# A nanobody against a Roseburia HPt domain-containing protein

The target is an HPt domain-containing protein from Roseburia.

Target sequence: MLTHEFEIRKSSVEMERNMTLSECYEEMGADLHEVLRRLKTEERIGKFLKLILKDTNYESLCKALEEKNYEQAFTYIHNLKGLAMNLGLTPLLVPAQELCEELRDGEPERELKPLLDEVAAAYQKVLGIVERLD

Starting nanobody, numbered sequentially rather than by an antibody scheme: QVQLAETGGGLVQPGGARTLSCAASESKRIFDSMGWYRQAPGKPRELVAEITIMGSTKYGDSLKGRFTISRDNAANTVNLQMNNLAPEDTALYYCNARRIRAGESYDYWGQGTQVTVSS

Modelled complex:
């Protein structure tokens, strides 16, 4: 069994770097057409999508939760949710919205780990795909 | 356990209007899409309207632009405004919510609310 994401080498290294925007959205499980209506062009979408690689809200969210600073955690998850909404990243948006609602009123009413795990998995998947966008 | 509660059904006169509402029992549970289906006696269940978390809508072909769906993501509710109702709109209307996790789709259904358009 593979213990880590195992990349099976395709035909070449350039193929890994030549992922189209359409292929990225398909692999993420998101709908590019919804985003085109909002952002108008693939060029603009691609530029904004690459900014995710520099975003720090997820890291800040994790730190705030470790410190049990739920007010700050809400701010960071709210920002991450907004990013997902603007870029049509539905697989991230849905779990981010759930965590956002759990933190909206301060101390959470249920265990956060399952919610955070879903956000983390979706976020890491998005990062891995965006890194391959040409 | 997710339960969907429909309200707003009942008897209505031809040409009338009615709003159906649906709320999830776990208001913090967020769905990829929510919508309405209907089933008249002896007919298959058919799509009435669907709205995604992004706000994109899809309507069944037979509605002729008479229905409007809307959604409140934070309240986890979906509403269906039905205008110019006719006897062919008589059906049991079901709330649907769809959740996608790890590439798998999970559908949740309400018990249905009856809309009857009297002749």
């Amino acid at each position: 069994m593979l213990t880590h994401e195992f990349e099976i080498r395709k035909s070449s290294v350039e193929m890994e770097r030549n992922m189209t925007l359409s292929e990225c959205y398909e692999e993420m499980g998101a709908d590019l057409h919804e985003v085109l209506r909002r952002l108008k062009t693939e060029e603009r979408i691609g530029k904004f999508l690459k900014l995710i690689l520099k975003d720090t809200n997820y890291e800040s969210l994790c730190k705030a939760l470790e410190e049990k600073n739920y007010e700050q955690a809400f701010t960071y998850i709210h920002n991450l949710k907004g990013l997902a909404m603007n870029l049509g990243l539905t697989p991230l948006l849905v779990p981010a919205q759930e965590l956002c609602e759990e933190l909206r009123d301060g101390e959470p009413e249920r265990e956060l780990k399952p919610l955070l795990d879903e956000v983390a998995a979706a976020y890491q998947k998005v990062l891995g795909i965006v890194e391959r966008l040409d | 356990q997710v339960q969907l509660a429909e309200t707003g059904g009942g008897l209505v006169q031809p040409g009338g209007a009615r709003t159906l509402s649906c709320a999830a029992s776990e208001s913090k549970r967020i769905f990829d899409s929510m919508g309405w289906y209907r089933q008249a006696p002896g007919k298959p269940r058919e799509l009435v309207a669907e709205i995604t978390i992004m706000g994109s809508t899809k309507y069944g072909d037979s509605l002729k632009g008479r229905f409007t769906i809307s959604r409140d993501n934070a309240a986890n509710t979906v509403n269906l405004q039905m205008n110019n109702l006719a006897p062919e709109d008589t059906a049991l209307y079901y709330c649907n919510a769809r959740r996608i996790r790890a590439g798998e789709s999970y559908d949740y259904w309400g018990q249905g609310t009856q809309v009857t358009v009297s002749s």

All structures and outcomes here are computed rather than measured, so real binding may differ.

## Contacts with the target's glutamates

The first variant carries the binder mutations K28D and S56Y, and its predicted affinity is far lower than that of the starting design, the initial baseline. K28 forms salt bridges with target E102 and E109, while S56 hydrogen-bonds to target E34 and R37. The variant cannot be placed reliably, but aspartate would plausibly repel the glutamates, and tyrosine may crowd the serine's site.

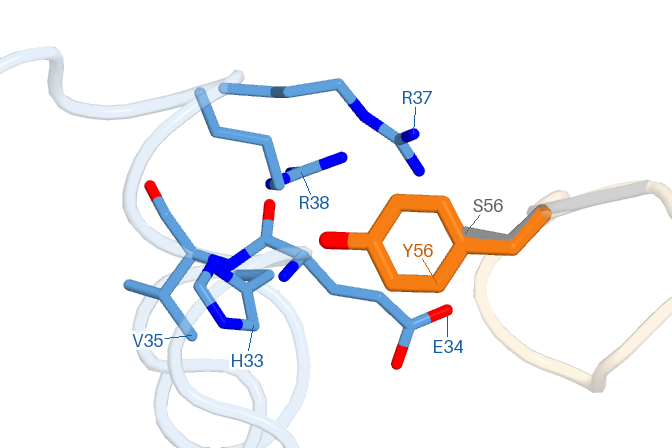
S56Y overlaid on the baseline pose near target H33, E34, V35, R37 and R38, with the old side chain gray, the new one orange and target residues blue. Only one of the repeated predictions is pictured each time, with dashes for its possible hydrogen bonds; the description keeps to bonds found in a majority of the models.

Combining S56I with R101Y sends computed binding sharply down, leaving no dependable pose. Isoleucine lacks the hydroxyl that S56 offers target E34 and R37, and tyrosine cannot reproduce the salt bridges from R101 to target E98 and E118. Added bulk could matter as much as lost polar contacts.

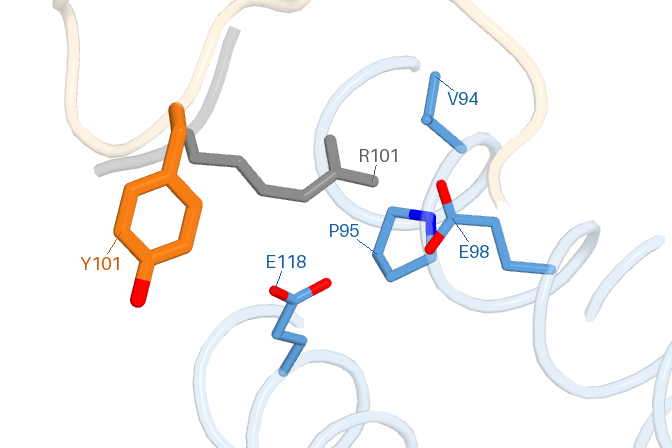
R101Y overlaid on the baseline pose beside target V94, P95, E98 and E118.

The variant with I30V and R101K outperforms the baseline in silico and replaces it. V30 keeps the isoleucine's packing against target V94, Q97 and E98, and its backbone hydrogen bond to E98. K101 rests against target E118 without the arginine's salt bridges. Elsewhere, binder R99 gains packing on target V94, and binder K28 loses its bridge to target E102. These contacts do not readily explain the gain, but they suggest that the bridges from position 101 are dispensable.

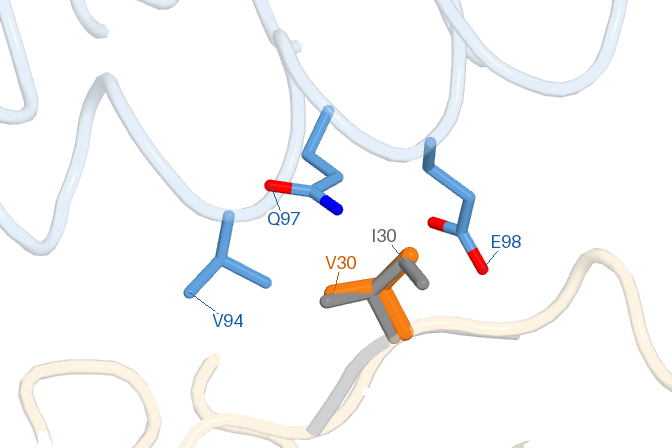
I30V beside target V94, Q97 and E98.

## The helix around E98 and its neighbors

V30I together with M54G is predicted to be severely damaging, and no convincing complex emerges. Isoleucine at position 30 makes the same contacts in the starting design as valine does now, so suspicion falls on M54G. M54, in CDR2, lies against target E34, M85 and G88, and glycine has no side chain to cover that surface.

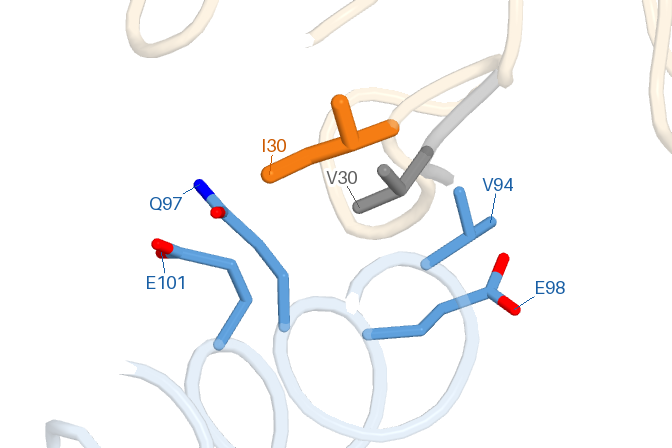
V30I superimposed on the baseline pose near target V94, Q97, E98 and E101.

With V30L and K101R, predicted affinity is much lower and the binding mode becomes uncertain. Leucine branches farther from the backbone than valine and may fit less well against target V94, Q97 and E98. The return to arginine beside target E118 could also contribute, although the starting design accommodates it.

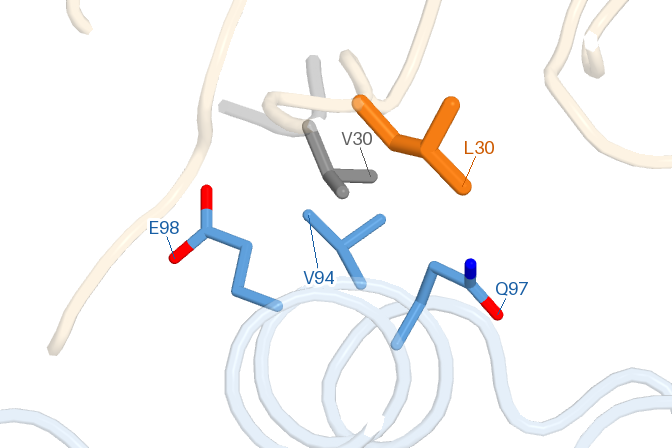
V30L next to target V94, Q97 and E98.

Pairing R29Y with K101R underperforms by a wide margin in silico, with no reliable placement. In the baseline, R29 of CDR1 forms a salt bridge with target E98, which tyrosine cannot supply. Because this variant shares K101R with the previous one, the loss cannot be assigned to position 29 alone.

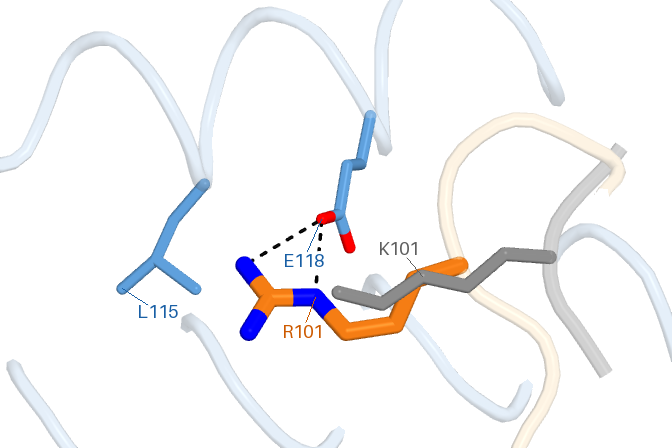
K101R near target L115 and E118.

M54S and R99Y together drive computed binding steeply down. Serine is probably too short to cover target E34, M85 and G88 as methionine does. R99, in CDR3, leans on target V94 and pairs with E98 and E118, and a tyrosine might mimic the packing but not the charge. No trustworthy pose is available to separate these effects.

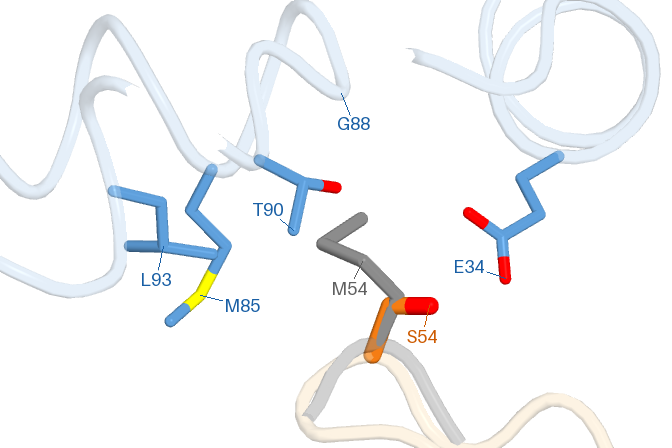
M54S laid over the baseline pose among target E34, M85, G88, T90 and L93.

The combination of K28P and S56L is predicted to be highly damaging, and its pose is unresolved. K28 lies along target E101 and E102 and pairs with E109, whereas proline is uncharged and constrains the backbone. The leucine side chain, in turn, cannot keep the serine's hydrogen bond to target E34.

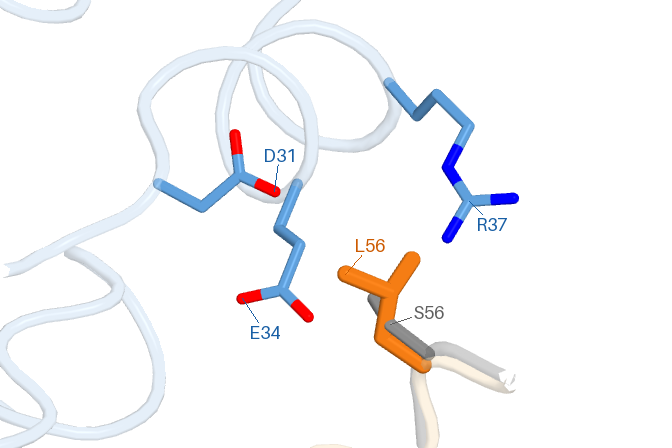
S56L overlaid on the baseline pose near target D31, E34 and R37.

V30I with S105P is predicted to be tolerated, leaving computed binding about level, and the baseline stays. I30 covers target V94, Q97 and E98 like valine, though the backbone hydrogen bond is absent. Neither serine nor proline at 105 holds a lasting contact with the target. This result strengthens the inference that M54G causes the earlier loss with V30I.

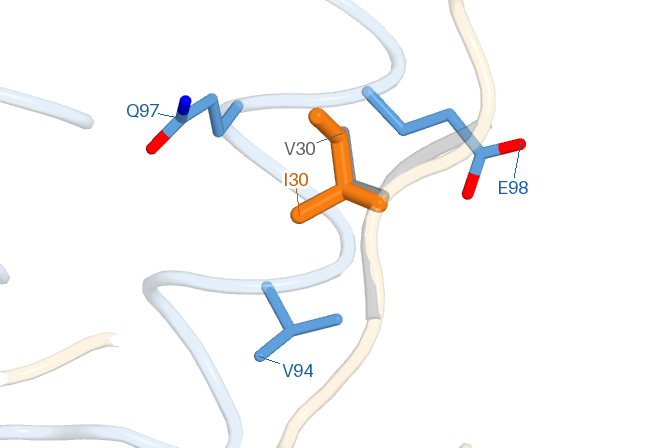
V30I against target V94, Q97 and E98.

Predicted affinity is far lower for R29S with T52D, which yields no credible pose. Serine gives up the salt bridge from R29 to target E98. T52 only grazes target E34, but an aspartate there would bring like charges together, so both mutations may work against this acidic surface.

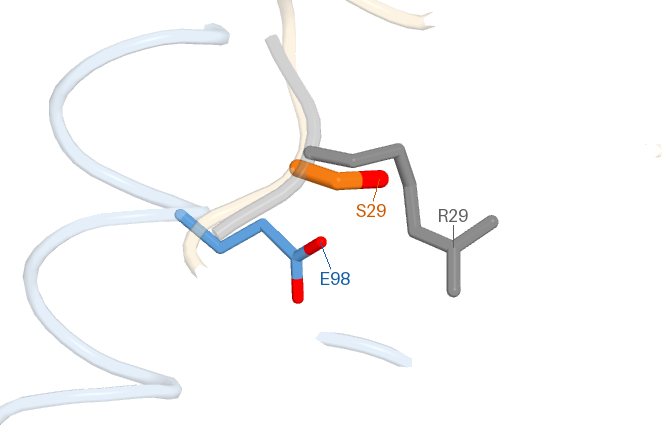
R29S superimposed on the baseline pose beside target E98.

## The surface around T90 and its surroundings

D32K with M54Y raises computed binding, and both mutations enter the baseline. Y54 retains the methionine's contacts with target E34, M85 and G88, extends to T90 and L93, and hydrogen-bonds to the backbone and side chain of T90. A ring tipped with a hydroxyl seems well suited to this partly nonpolar, partly polar site.

Binder position 32 shifts its contact from target V94 to T90 and sheds a negative charge. Meanwhile, binder K28 regains its bridge to target E102, and binder I100 gains packing on target P91 and V94. Binder I53 and S56 lose packing on target V94 and E34, respectively. Neither mutation can take sole credit.

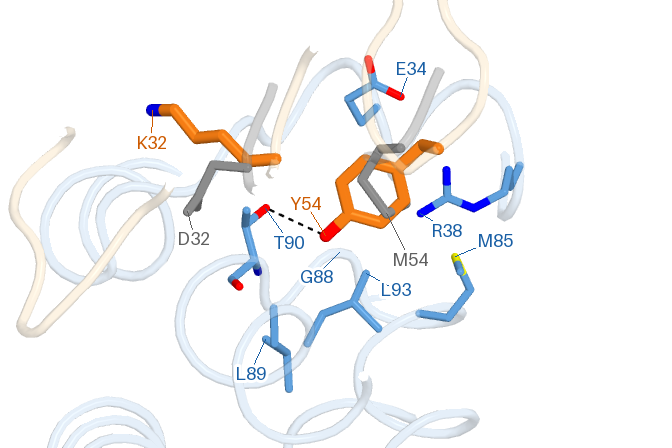
M54Y and D32K with target E34, R38, M85, G88, L89, T90 and L93.

The variant carrying K28R and S56R greatly underperforms in silico and cannot be positioned with confidence. K28R preserves the charge that pairs with target E102 and E109, making it the milder change chemically. S56R replaces a small hydrogen-bonding partner of target E34 and R37 with a long cation, which may crowd the site or repel R37.

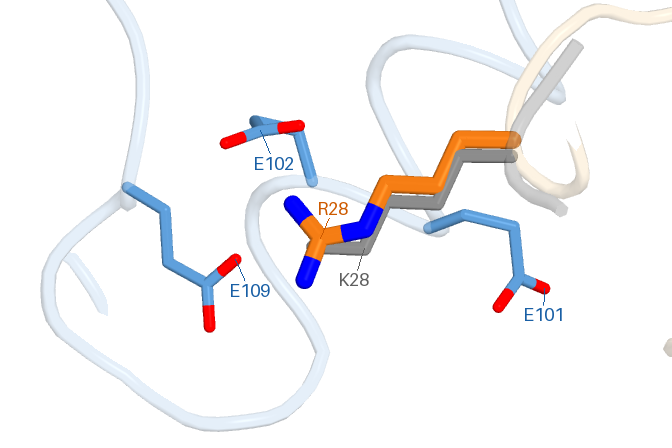
K28R laid over the baseline pose near target E101, E102 and E109.

R29D with Y54R is predicted to be strongly damaging, again without a dependable complex. Aspartate would turn the attraction between R29 and target E98 into repulsion. Arginine at 54 probably cannot match the ring's fit against target M85, G88 and L93, or its hydrogen bonding to T90.

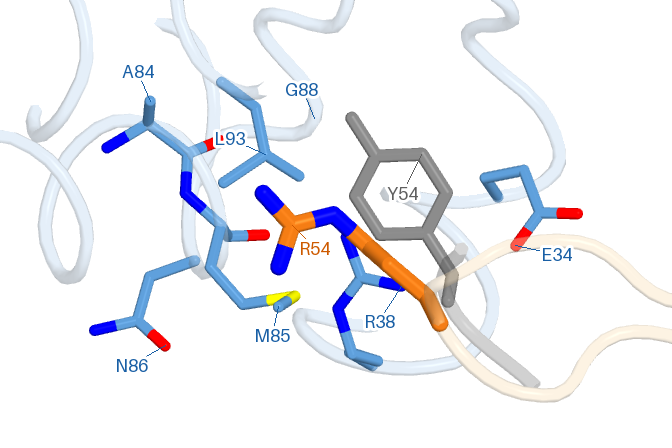
Y54R overlaid on the baseline pose among target E34, R38, A84, M85, N86, G88 and L93.

Computed binding goes down with K32T and I100V, though less drastically. K32 rests on target T90, whereas threonine only skims T90 and V94. I100 covers target T90, P91 and V94, whereas valine just brushes V94. Binder K101 gains a salt bridge to target E118, but binder R99 loses its own, and binder R29 loses its bridge to target E98. The shorter side chains appear to loosen the fit.

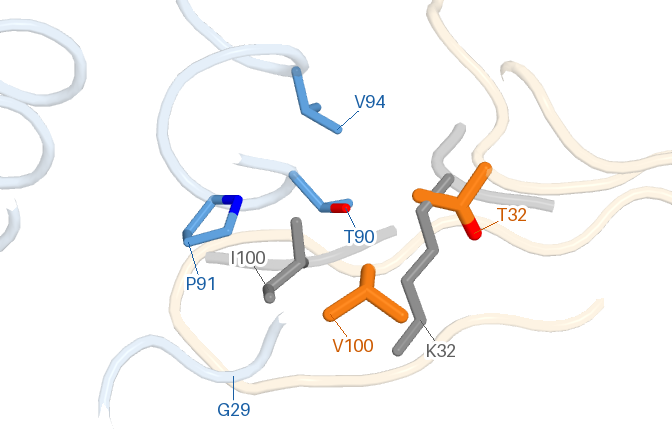
I100V and K32T near target G29, T90, P91 and V94.

## The E34 and E118 regions

With T52N and K101T, predicted affinity is far higher, and this variant becomes the baseline. N52 hydrogen-bonds to target E34, which threonine hardly reaches, probably because the amide extends farther without adding negative charge. T101 makes only glancing contact with target P91 and E118, in place of the lysine's packing on E118, while neighboring binder A102 settles onto target A121 and A122. A smaller residue at 101 may let CDR3 approach that helix.

Binder Y54 loses packing on target T90 while keeping its hydrogen bonds, and binder I100 loses packing on target V94. Either mutation, or both, could account for the gain.

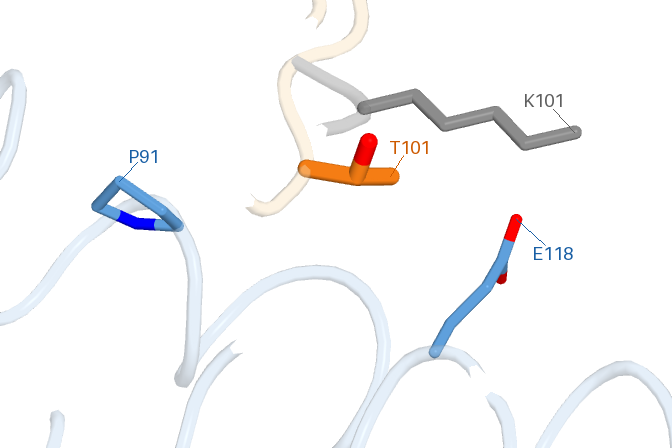
K101T beside target P91 and E118.

Y54S combined with I100Y underperforms heavily in silico. Neither new residue keeps a persistent contact: position 54 loses its packing and its hydrogen bonds to target T90, and position 100 leaves target T90 and P91. Binder I53 regains target V94, while binder K28 loses its bridge to target E102. Serine may be too small for one site, and tyrosine too bulky for the other.

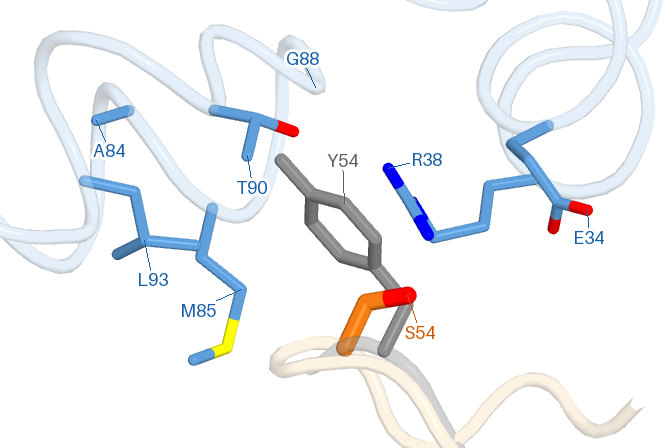
Y54S with target E34, R38, A84, M85, G88, T90 and L93.

R99N with A102G brings computed binding far down. The pose shifts, and neither position stays engaged. Asparagine lacks the reach and charge with which R99 lies on target V94 and pairs with E98 and E118. Glycine removes the methyl group that meets target A121 and A122, and may also make the loop more flexible.

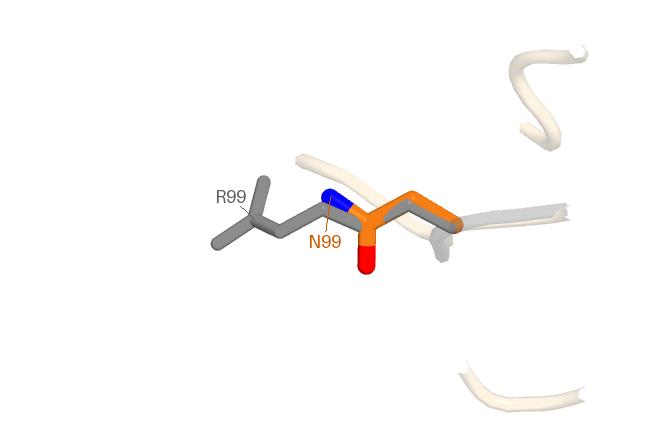
R99N with the earlier binder laid onto the new pose, where no target residue is near enough to be drawn.

K32R with S56I is predicted to be very damaging, and no reliable pose remains. K32 only lightly touches target T90 and V94 in this baseline, and arginine preserves its charge. The likelier cause is the loss of the S56 hydrogen bonds to target E34 and R37, since every variant that enlarges this serine fares badly, though always alongside another mutation.

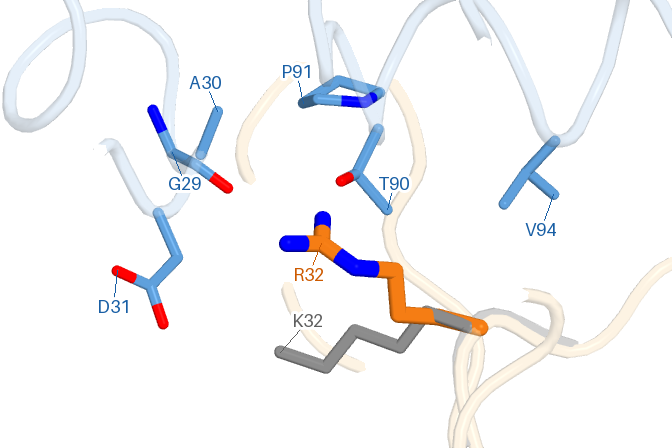
K32R superimposed on the baseline pose near target G29, A30, D31, T90, P91 and V94.

## The interface as a whole

The best design carries I30V, D32K, T52N, M54Y and R101T, the last reached by way of lysine. Its interface is modelled with confidence, and its predicted affinity is far higher than that of the starting nanobody.

Final sequence: QVQLAETGGGLVQPGGARTLSCAASESKRVFKSMGWYRQAPGKPRELVAEINIYGSTKYGDSLKGRFTISRDNAANTVNLQMNNLAPEDTALYYCNARRITAGESYDYWGQGTQVTVSS

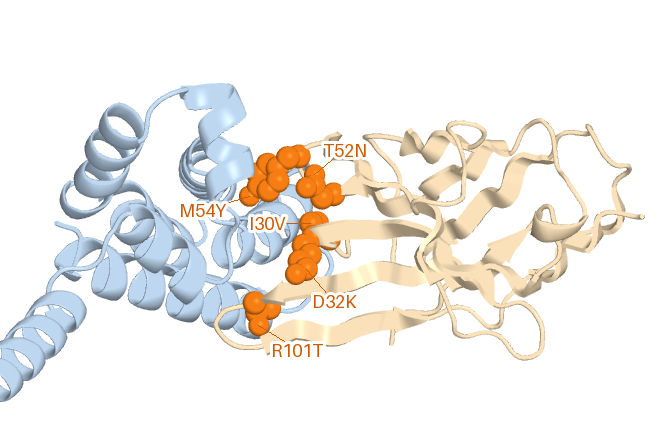
The final complex, with the target pale blue, the binder pale orange and side chains that differ from the start as orange spheres.

The predictions favor a binder that meets the target's glutamates with well-placed positive charges: K28 for target E102 and E109, R29 for target E98, and R99 for target E98 and E118. They also favor aliphatic packing, with valine or isoleucine at 30 against target V94, Q97 and E98, I53 on target L93, I100 on target T90 and P91, and A102 on target A121 and A122. Position 101 needs no charge, and the best design has a small threonine there and a lysine at 32.

In CDR2, the favored arrangement has tyrosine at 54, covering target M85, G88 and L93 and hydrogen-bonding to T90. Compact, neutral polar residues flank it, with N52 serving target E34 and S56 serving target E34 and R37.

Because the mutations come in pairs, these single-position preferences remain inferences. With that limit, the predictions argue against acidic residues at binder positions 28, 29 and 52, bulky ones at 56, tiny ones or arginine at 54, valine or tyrosine at 100, and loss of the positive charge at 28, 29 or 99.